# An antibody Fv against a Brevibacillus DUF3116 protein

The binder covered a mostly helical, heavily charged surface of a DUF3116 family protein from Brevibacillus, where acidic and basic side chains lay close together. None of these binders was made or assayed, and all structures and binding effects were predictions.

Target: MSLDYFDQIIKRLSREDLTVLEILRDRQATLAKSSMSMDKLQHESEMSRALLRKTVYRLNANYFIESEANNRNQSYFLTSYGDQALTKIKEIEGGI

Starting Fv: VH: EVQLQESGPSLVKPSQTLSLTCSVTGDSIRIGRVSWIRKFPGNKLEYMGYIDSSGSTYYHPSLKSRISITRDTSKNQHYLQLSSVTTEDTATYYCANRMLSYWGEGTLVTVSA VL: DIVLTQSPATLSVTPGDSVSLSCRASQSVDDYLHWYQQKSHESPRLLIKYADELNSGIPSRFSGSGSGTDFTLSINSVETEDFGMYFCQQDAQRPPTFGGGTKLEIK

Folding the sequences together gives this model.
Amino acid sequence: MSLDYFDQIIKRLSREDLTVLEILRDRQATLAKSSMSMDKLQHESEMSRALLRKTVYRLNANYFIESEANNRNQSYFLTSYGDQALTKIKEIEGGI
Amino acid sequence: EVQLQESGPSLVKPSQTLSLTCSVTGDSIRIGRVSWIRKFPGNKLEYMGYIDSSGSTYYHPSLKSRISITRDTSKNQHYLQLSSVTTEDTATYYCANRMLSYWGEGTLVTVSA
Amino acid sequence: DIVLTQSPATLSVTPGDSVSLSCRASQSVDDYLHWYQQKSHESPRLLIKYADELNSGIPSRFSGSGSGTDFTLSINSVETEDFGMYFCQQDAQRPPTFGGGTKLEIK
């Protein structure tokens, strides 16, 4: 993934996207074994279930988070790309 | 490595406004929501409120009429203002991240005539 | 507001002892209960999240259990570095609230 492409994708992240990434980083959910369940993500983000599902689907499709499905539980953890995206968008906001 | 540091006057007179700054340094870009917490004499902790990366705030109901939490994203600084203070507002004030897993060192503010 | 009641207020032990600290909520907080340590002259340190999940970097001698209204923090074989204050905190409902703390001190 080129830096130009990455920067363009980061600028498209919604407030909901950033909220989920931020929660995962703050909870140190950065490995499959430390992934956060949908219930806890919903609790922390204060999103409707439908909105959260759309958000995590979008983030997972862009490799900013990964799913960890154990049985019927859906949980997610932050990838290094998700961490980089959050860092980069904060730099852009700080510069504005 | 994220670091948070509170700063501001250590002494405030009754009826004045207490104003504190939380400076975020190091890996400061990773901090989105900043919470303010205070610890009274006798080890009682109170969650005061937060501001998140969107600028949305939450305030403890008992403080709602007197509290303001703001930020300056270009400076990586967050601000707490508490108006009309009394001696009961004497406490150590902390800023922390969303999870309350990273805390500043705390700053003691004494309200006294 | 949800009131968290911690007991005992003070617990005096010798290094090597195993101890349990209690936190009781005035209404159910499910598993949205977290544990903190605060040593003298230090800021609070998150030990346990969601009742029983050990925070990264916390020694395995710490563990948490419980759900609903009754929660326990256990320290297996207390070390000298463990003395200080321990607080529980809930964020199941706003406002988030803290317990009154348990002081763990050397006998």

HC and LC mark the binder's heavy and light chains, each numbered sequentially rather than by an antibody scheme. Each round was compared with the parent, the best design up to then.

## CDR-H1 and the LC tyrosines

In round 1, binding after HC R30H and LC Y32R was predicted to be far worse than the parent's. HC R30 had packed against target R25 and formed a salt bridge with target D83, while LC Y32 had rested on target H43. The variant had no reliable pose, and the round could not separate the swaps.

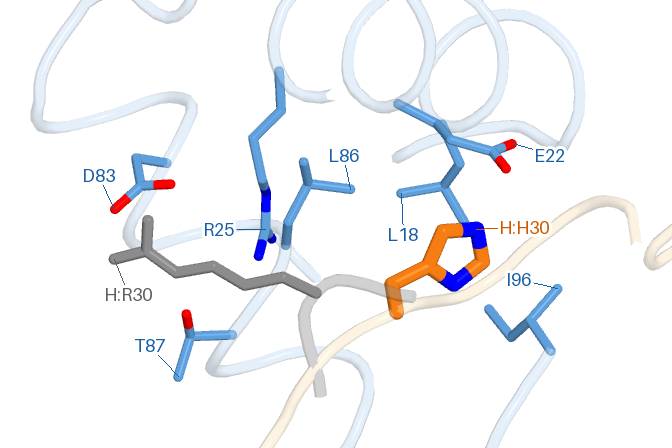
HC R30H near target R25 and D83, with the old side chain gray, the new one orange and target residues blue. Only one of the repeated predictions is pictured each time, with dashes for its possible hydrogen bonds; some don't hold up in repeat predictions, and the text doesn't count them.

With LC Y50V, the round 2 binder was expected to bind far less avidly. The tyrosine had lain against target K40, and no dependable pose emerged without it. Valine was probably too short to replace a ring along the lysine's hydrocarbon stem.

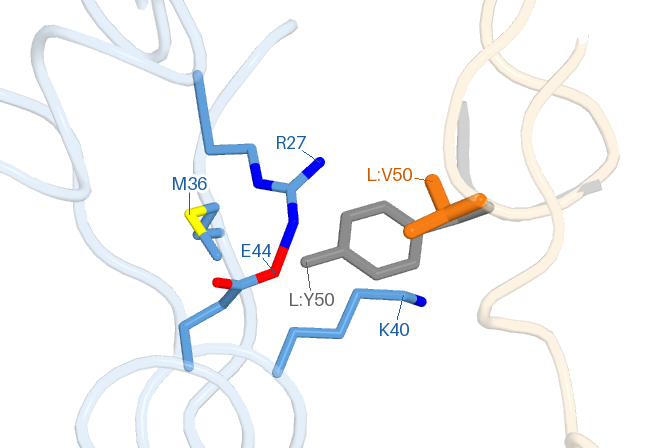
LC Y50V laid onto the parent's pose, near target R27, K40 and E44.

The HC I31G variant of round 3, modelled in complex, seemed no different as a binder, and the parent stayed. Glycine only grazed target E22 and K90, but the backbone hydrogen bond from HC 31 to target K90 was replaced by one from HC R30. The isoleucine side chain apparently contributed little.

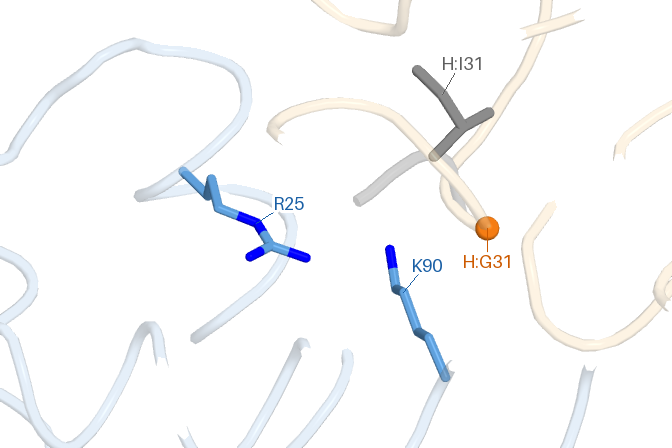
HC I31G beside target R25 and K90.

Once LC Y32E and LC S56R were made in round 4, the predicted grip was looser. LC Y32 had packed on target H43, whereas LC S56 had merely brushed target Q28. Losing the ring was the likelier cause, but neither swap was isolated and the pose was uncertain.

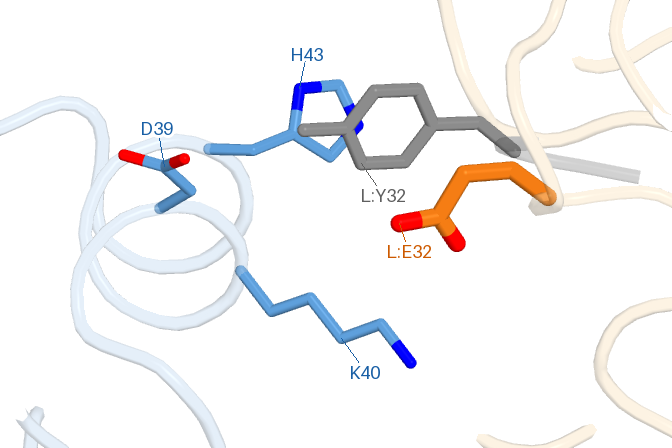
LC Y32E near target D39, K40 and H43.

## CDR-H3 and CDR-L3

Round 5 paired HC M99I with LC D91N, giving a probably better binder in the model and a new parent. Isoleucine packed on target D26 and R27 as methionine had. At LC 91, asparagine gave up a salt bridge to target R27, kept the backbone bond to H43, and hydrogen-bonded to E44, whose charge the aspartate had opposed. That relief may have helped, though the swaps shared the credit.

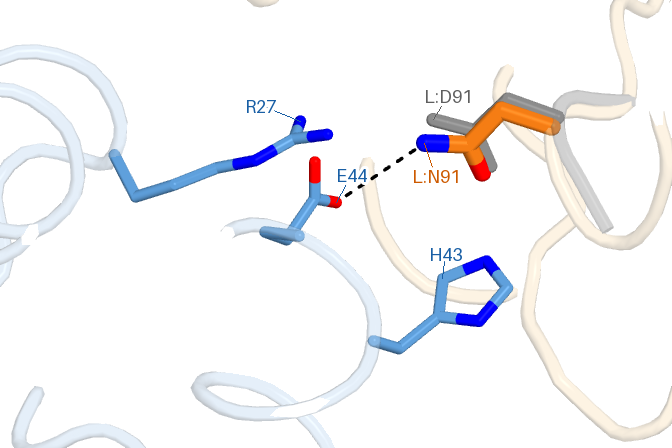
LC D91N among target R27, H43 and E44.

Binding after HC I99D and LC A92K in round 6 was computed to be better than the parent's, and both were kept. HC D99 still packed on target R27 and gained a hydrogen bond to Q28. LC K92 made a backbone bond to target H43, which alanine had hardly reached. HC R98 also gained a salt bridge to target E44, although other contacts disappeared, including the bridge from LC E53 to target K40. Neither swap could be credited alone.

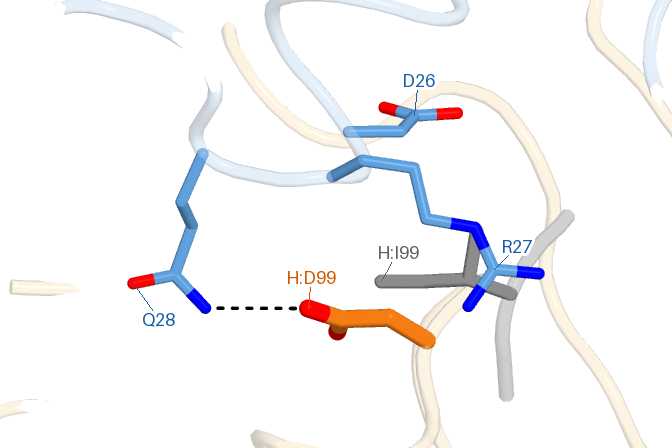
HC I99D beside target D26, R27 and Q28.

## Around target K40 and H43

The round 7 binder, with LC Y32D, was expected to bind far less avidly than the parent. The tyrosine had packed on both target K40 and H43, and the aspartate variant found no convincing pose. An acid near a lysine was apparently no substitute for a broad ring.

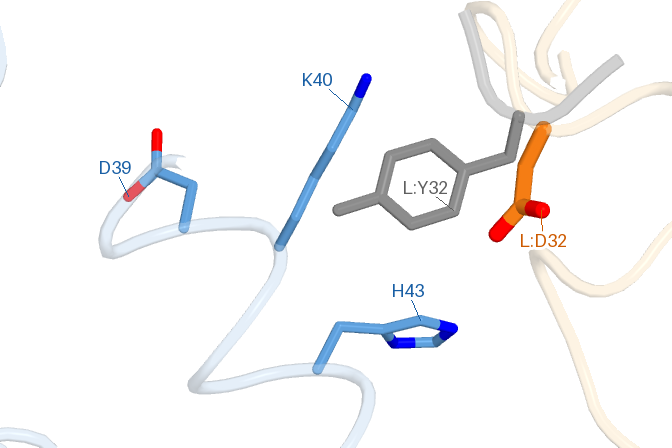
LC Y32D near target D39, K40 and H43.

Modelled with the target, the LC D31Q variant of round 8 seemed a weaker binder. Neutral glutamine scarcely met target K40, where aspartate had formed a salt bridge. LC E53 took up a bridge to that lysine, but HC I29 and LC K92 lost contacts, suggesting that the original charge pair helped seat the Fv.

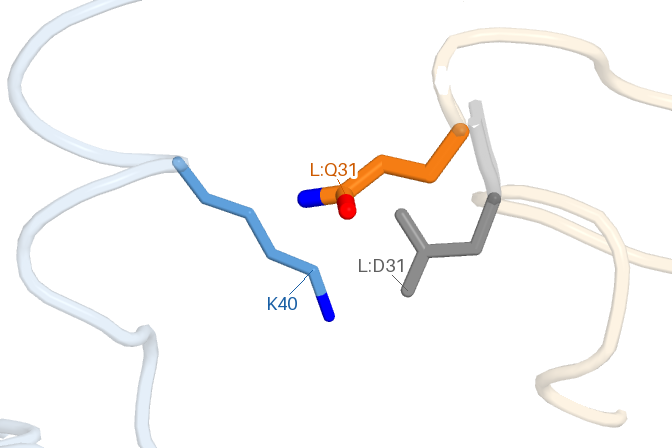
LC D31Q beside target K40.

Once LC N91S was made in round 9, the binder was predicted to hold on more loosely. Both residues made the same backbone hydrogen bond to target H43, so the contacts did not explain the drop.

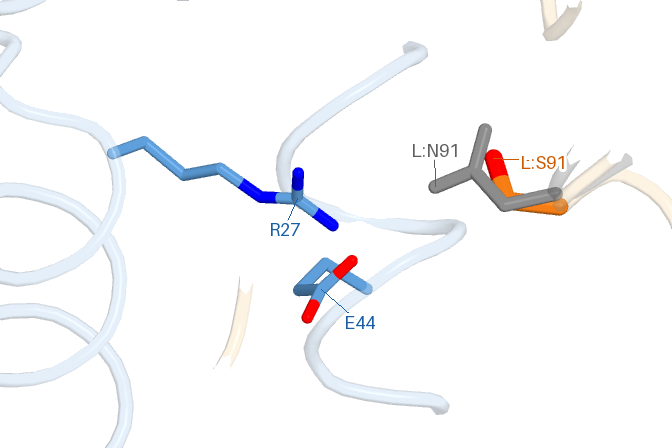
LC N91S near target R27 and E44.

## The HC loops and LC 91

Round 10 combined HC I29W and HC R98S, probably a far worse binder by the prediction. HC I29 had packed on target T87 and K90, with backbone bonds to R25 and K90. HC R98 had formed salt bridges with target D26 and E44. No trustworthy pose remained, and either tryptophan's bulk or the missing positive charge could have been responsible.

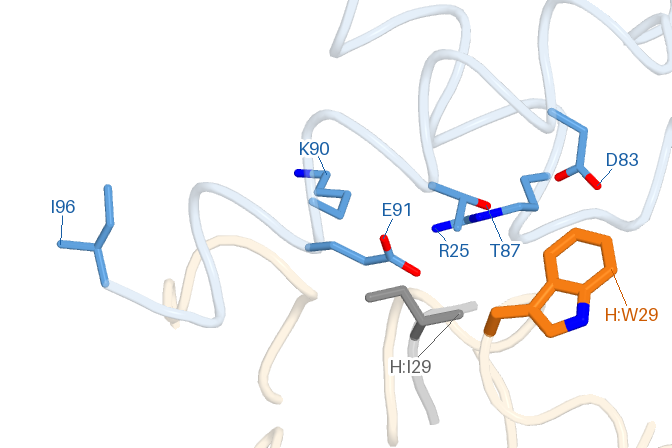
HC I29W near target R25, T87 and K90.

In round 11, predicted binding after LC N91D was better than the parent's, and the swap was carried forward. It restored the starting aspartate and its salt bridge with target R27, where asparagine had offered only a backbone bond to H43. This cast doubt on asparagine's part in round 5, although the neighbouring residues had since changed.

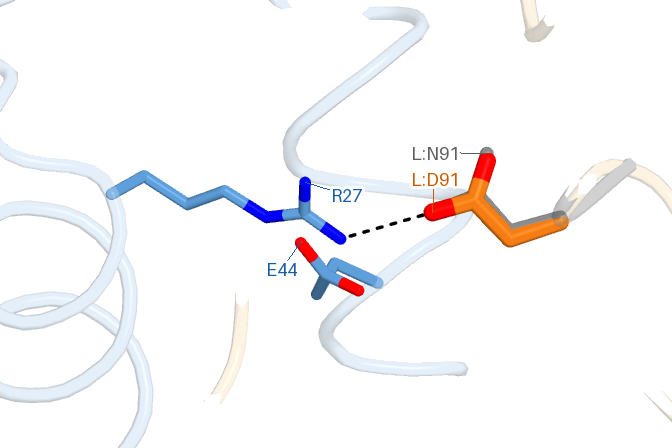
LC N91D near target R27 and E44.

With HC R33K and HC Y102M, the round 12 binder was expected to bind far less avidly. The pose shifted, and HC 33 traded a backbone bond to target D26 for a salt bridge with E46. HC 102 lost its faint touch on target Q28, and HC I29 lost its bonds to target R25 and K90. The new contacts apparently could not make up for displacing CDR-H1, whichever swap caused it.

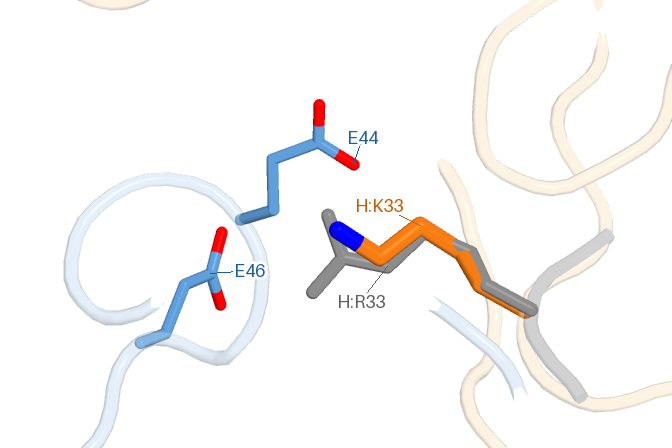
HC R33K near target E44 and E46, with the old binder laid onto the new pose.

The modelled HC S53G variant of round 13 seemed a stronger binder and became the parent. Serine had hydrogen-bonded to target E22, and glycine did so through its backbone, while HC R98 stopped packing on target R27. Glycine may have let CDR-H2 settle more comfortably against the helix.

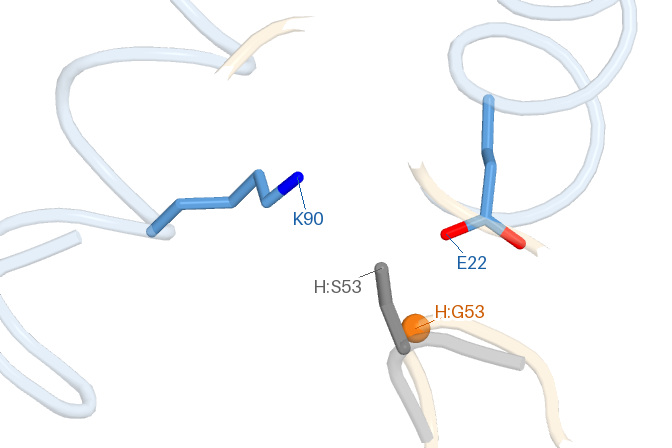
HC S53G near target E22 and K90.

## CDR-H1, CDR-L1 and the base of CDR-H3

Once HC R30S was made in round 14, the computed grip was far looser. Serine hydrogen-bonded to target R25 and removed the like charge beside it, but lost arginine's packing there and its salt bridge to D83. HC I29 also lost contacts with target R25, T87 and K90. The arginine thus appeared to anchor the loop despite the nearby positive charge.

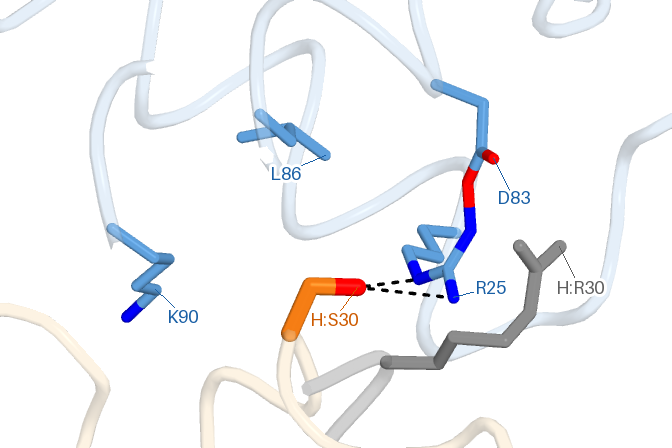
HC R30S near target R25, D83 and K90.

Round 15 brought HC I31Y and HC G32R, modelled as a probably worse binder. Their backbone bonds, to target K90 and D26 respectively, gave way to a light touch and packing on E22. The pose moved and HC I29 lost contacts. The larger side chains may have pushed CDR-H1 away, but neither was tried alone.

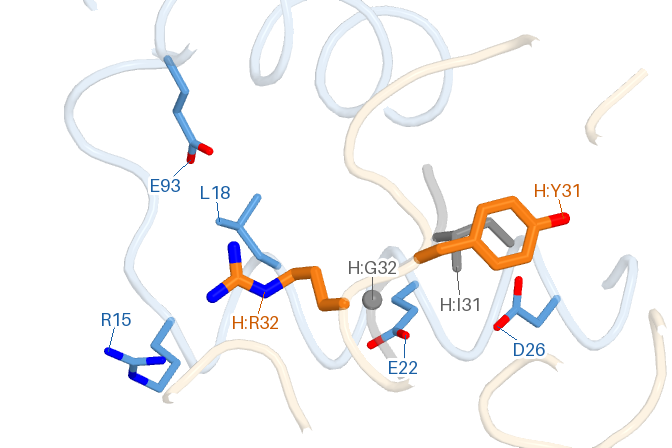
HC I31Y and HC G32R near target E22 and D26, with the old binder laid onto the new pose.

Binding after LC Y32R in round 16 was predicted to be far worse than the parent's. No credible pose replaced the one with tyrosine packed on target K40 and H43. Since acids had also fared poorly here, the missing ring was a better explanation than the sign of the charge.

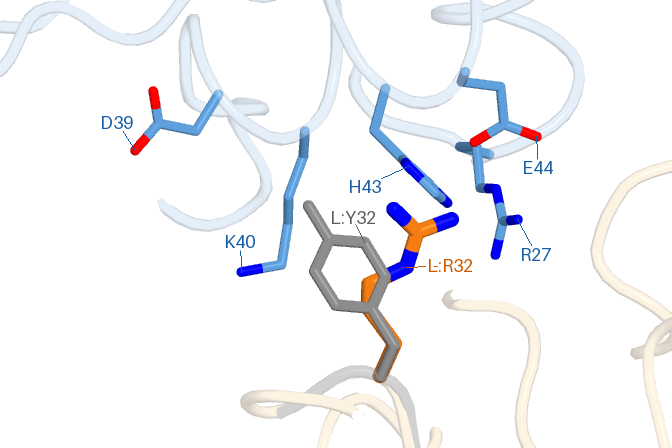
LC Y32R laid onto the parent's pose, near target D39, K40 and H43.

The round 17 binder, with HC N97S, was expected to bind far less avidly. Asparagine had only skimmed target D26, and serine made no steady contact. So small a contact did not explain the loss, though the asparagine may have supported the shape of CDR-H3.

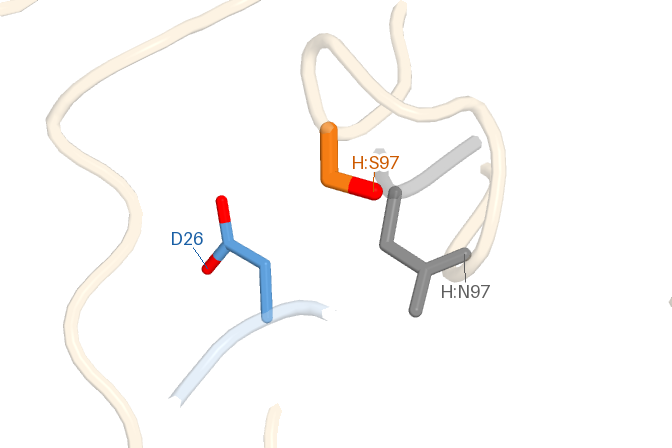
HC N97S near target D26.

## The whole interface

The best design came from round 13 and differed from the start by HC S53G, HC M99D and LC A92K. It had a confidently modelled interface and was predicted to bind far better than the starting Fv.

Final Fv: VH: EVQLQESGPSLVKPSQTLSLTCSVTGDSIRIGRVSWIRKFPGNKLEYMGYIDGSGSTYYHPSLKSRISITRDTSKNQHYLQLSSVTTEDTATYYCANRDLSYWGEGTLVTVSA VL: DIVLTQSPATLSVTPGDSVSLSCRASQSVDDYLHWYQQKSHESPRLLIKYADELNSGIPSRFSGSGSGTDFTLSINSVETEDFGMYFCQQDKQRPPTFGGGTKLEIK

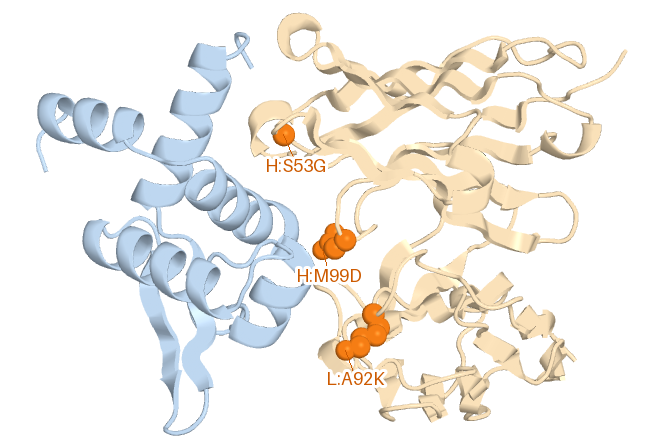
The final complex, with the target pale blue, the binder pale orange and side chains that differ from the start as orange spheres.

The predictions favored a CDR-H1 whose backbone lay close to target R25, D26 and K90, with arginine at HC 30 reaching target D83. They favored tyrosines at LC 32 and LC 50 against target K40, and aspartates at LC 31 and LC 91 pairing with target K40 and R27. Glycine suited HC 53 beside target E22, and asparagine was preferred to serine at HC 97.

Other preferences rested on paired swaps and were less certain: isoleucine at HC 29, arginine at HC 33, aspartate at HC 99, lysine at LC 92, and arginine at HC 98 among target E22, D26 and E44. The models argued against charged replacements for LC Y32, a short side chain at LC 50, added bulk in CDR-H1, and giving up the salt bridge at HC 30 to avoid a nearby like charge.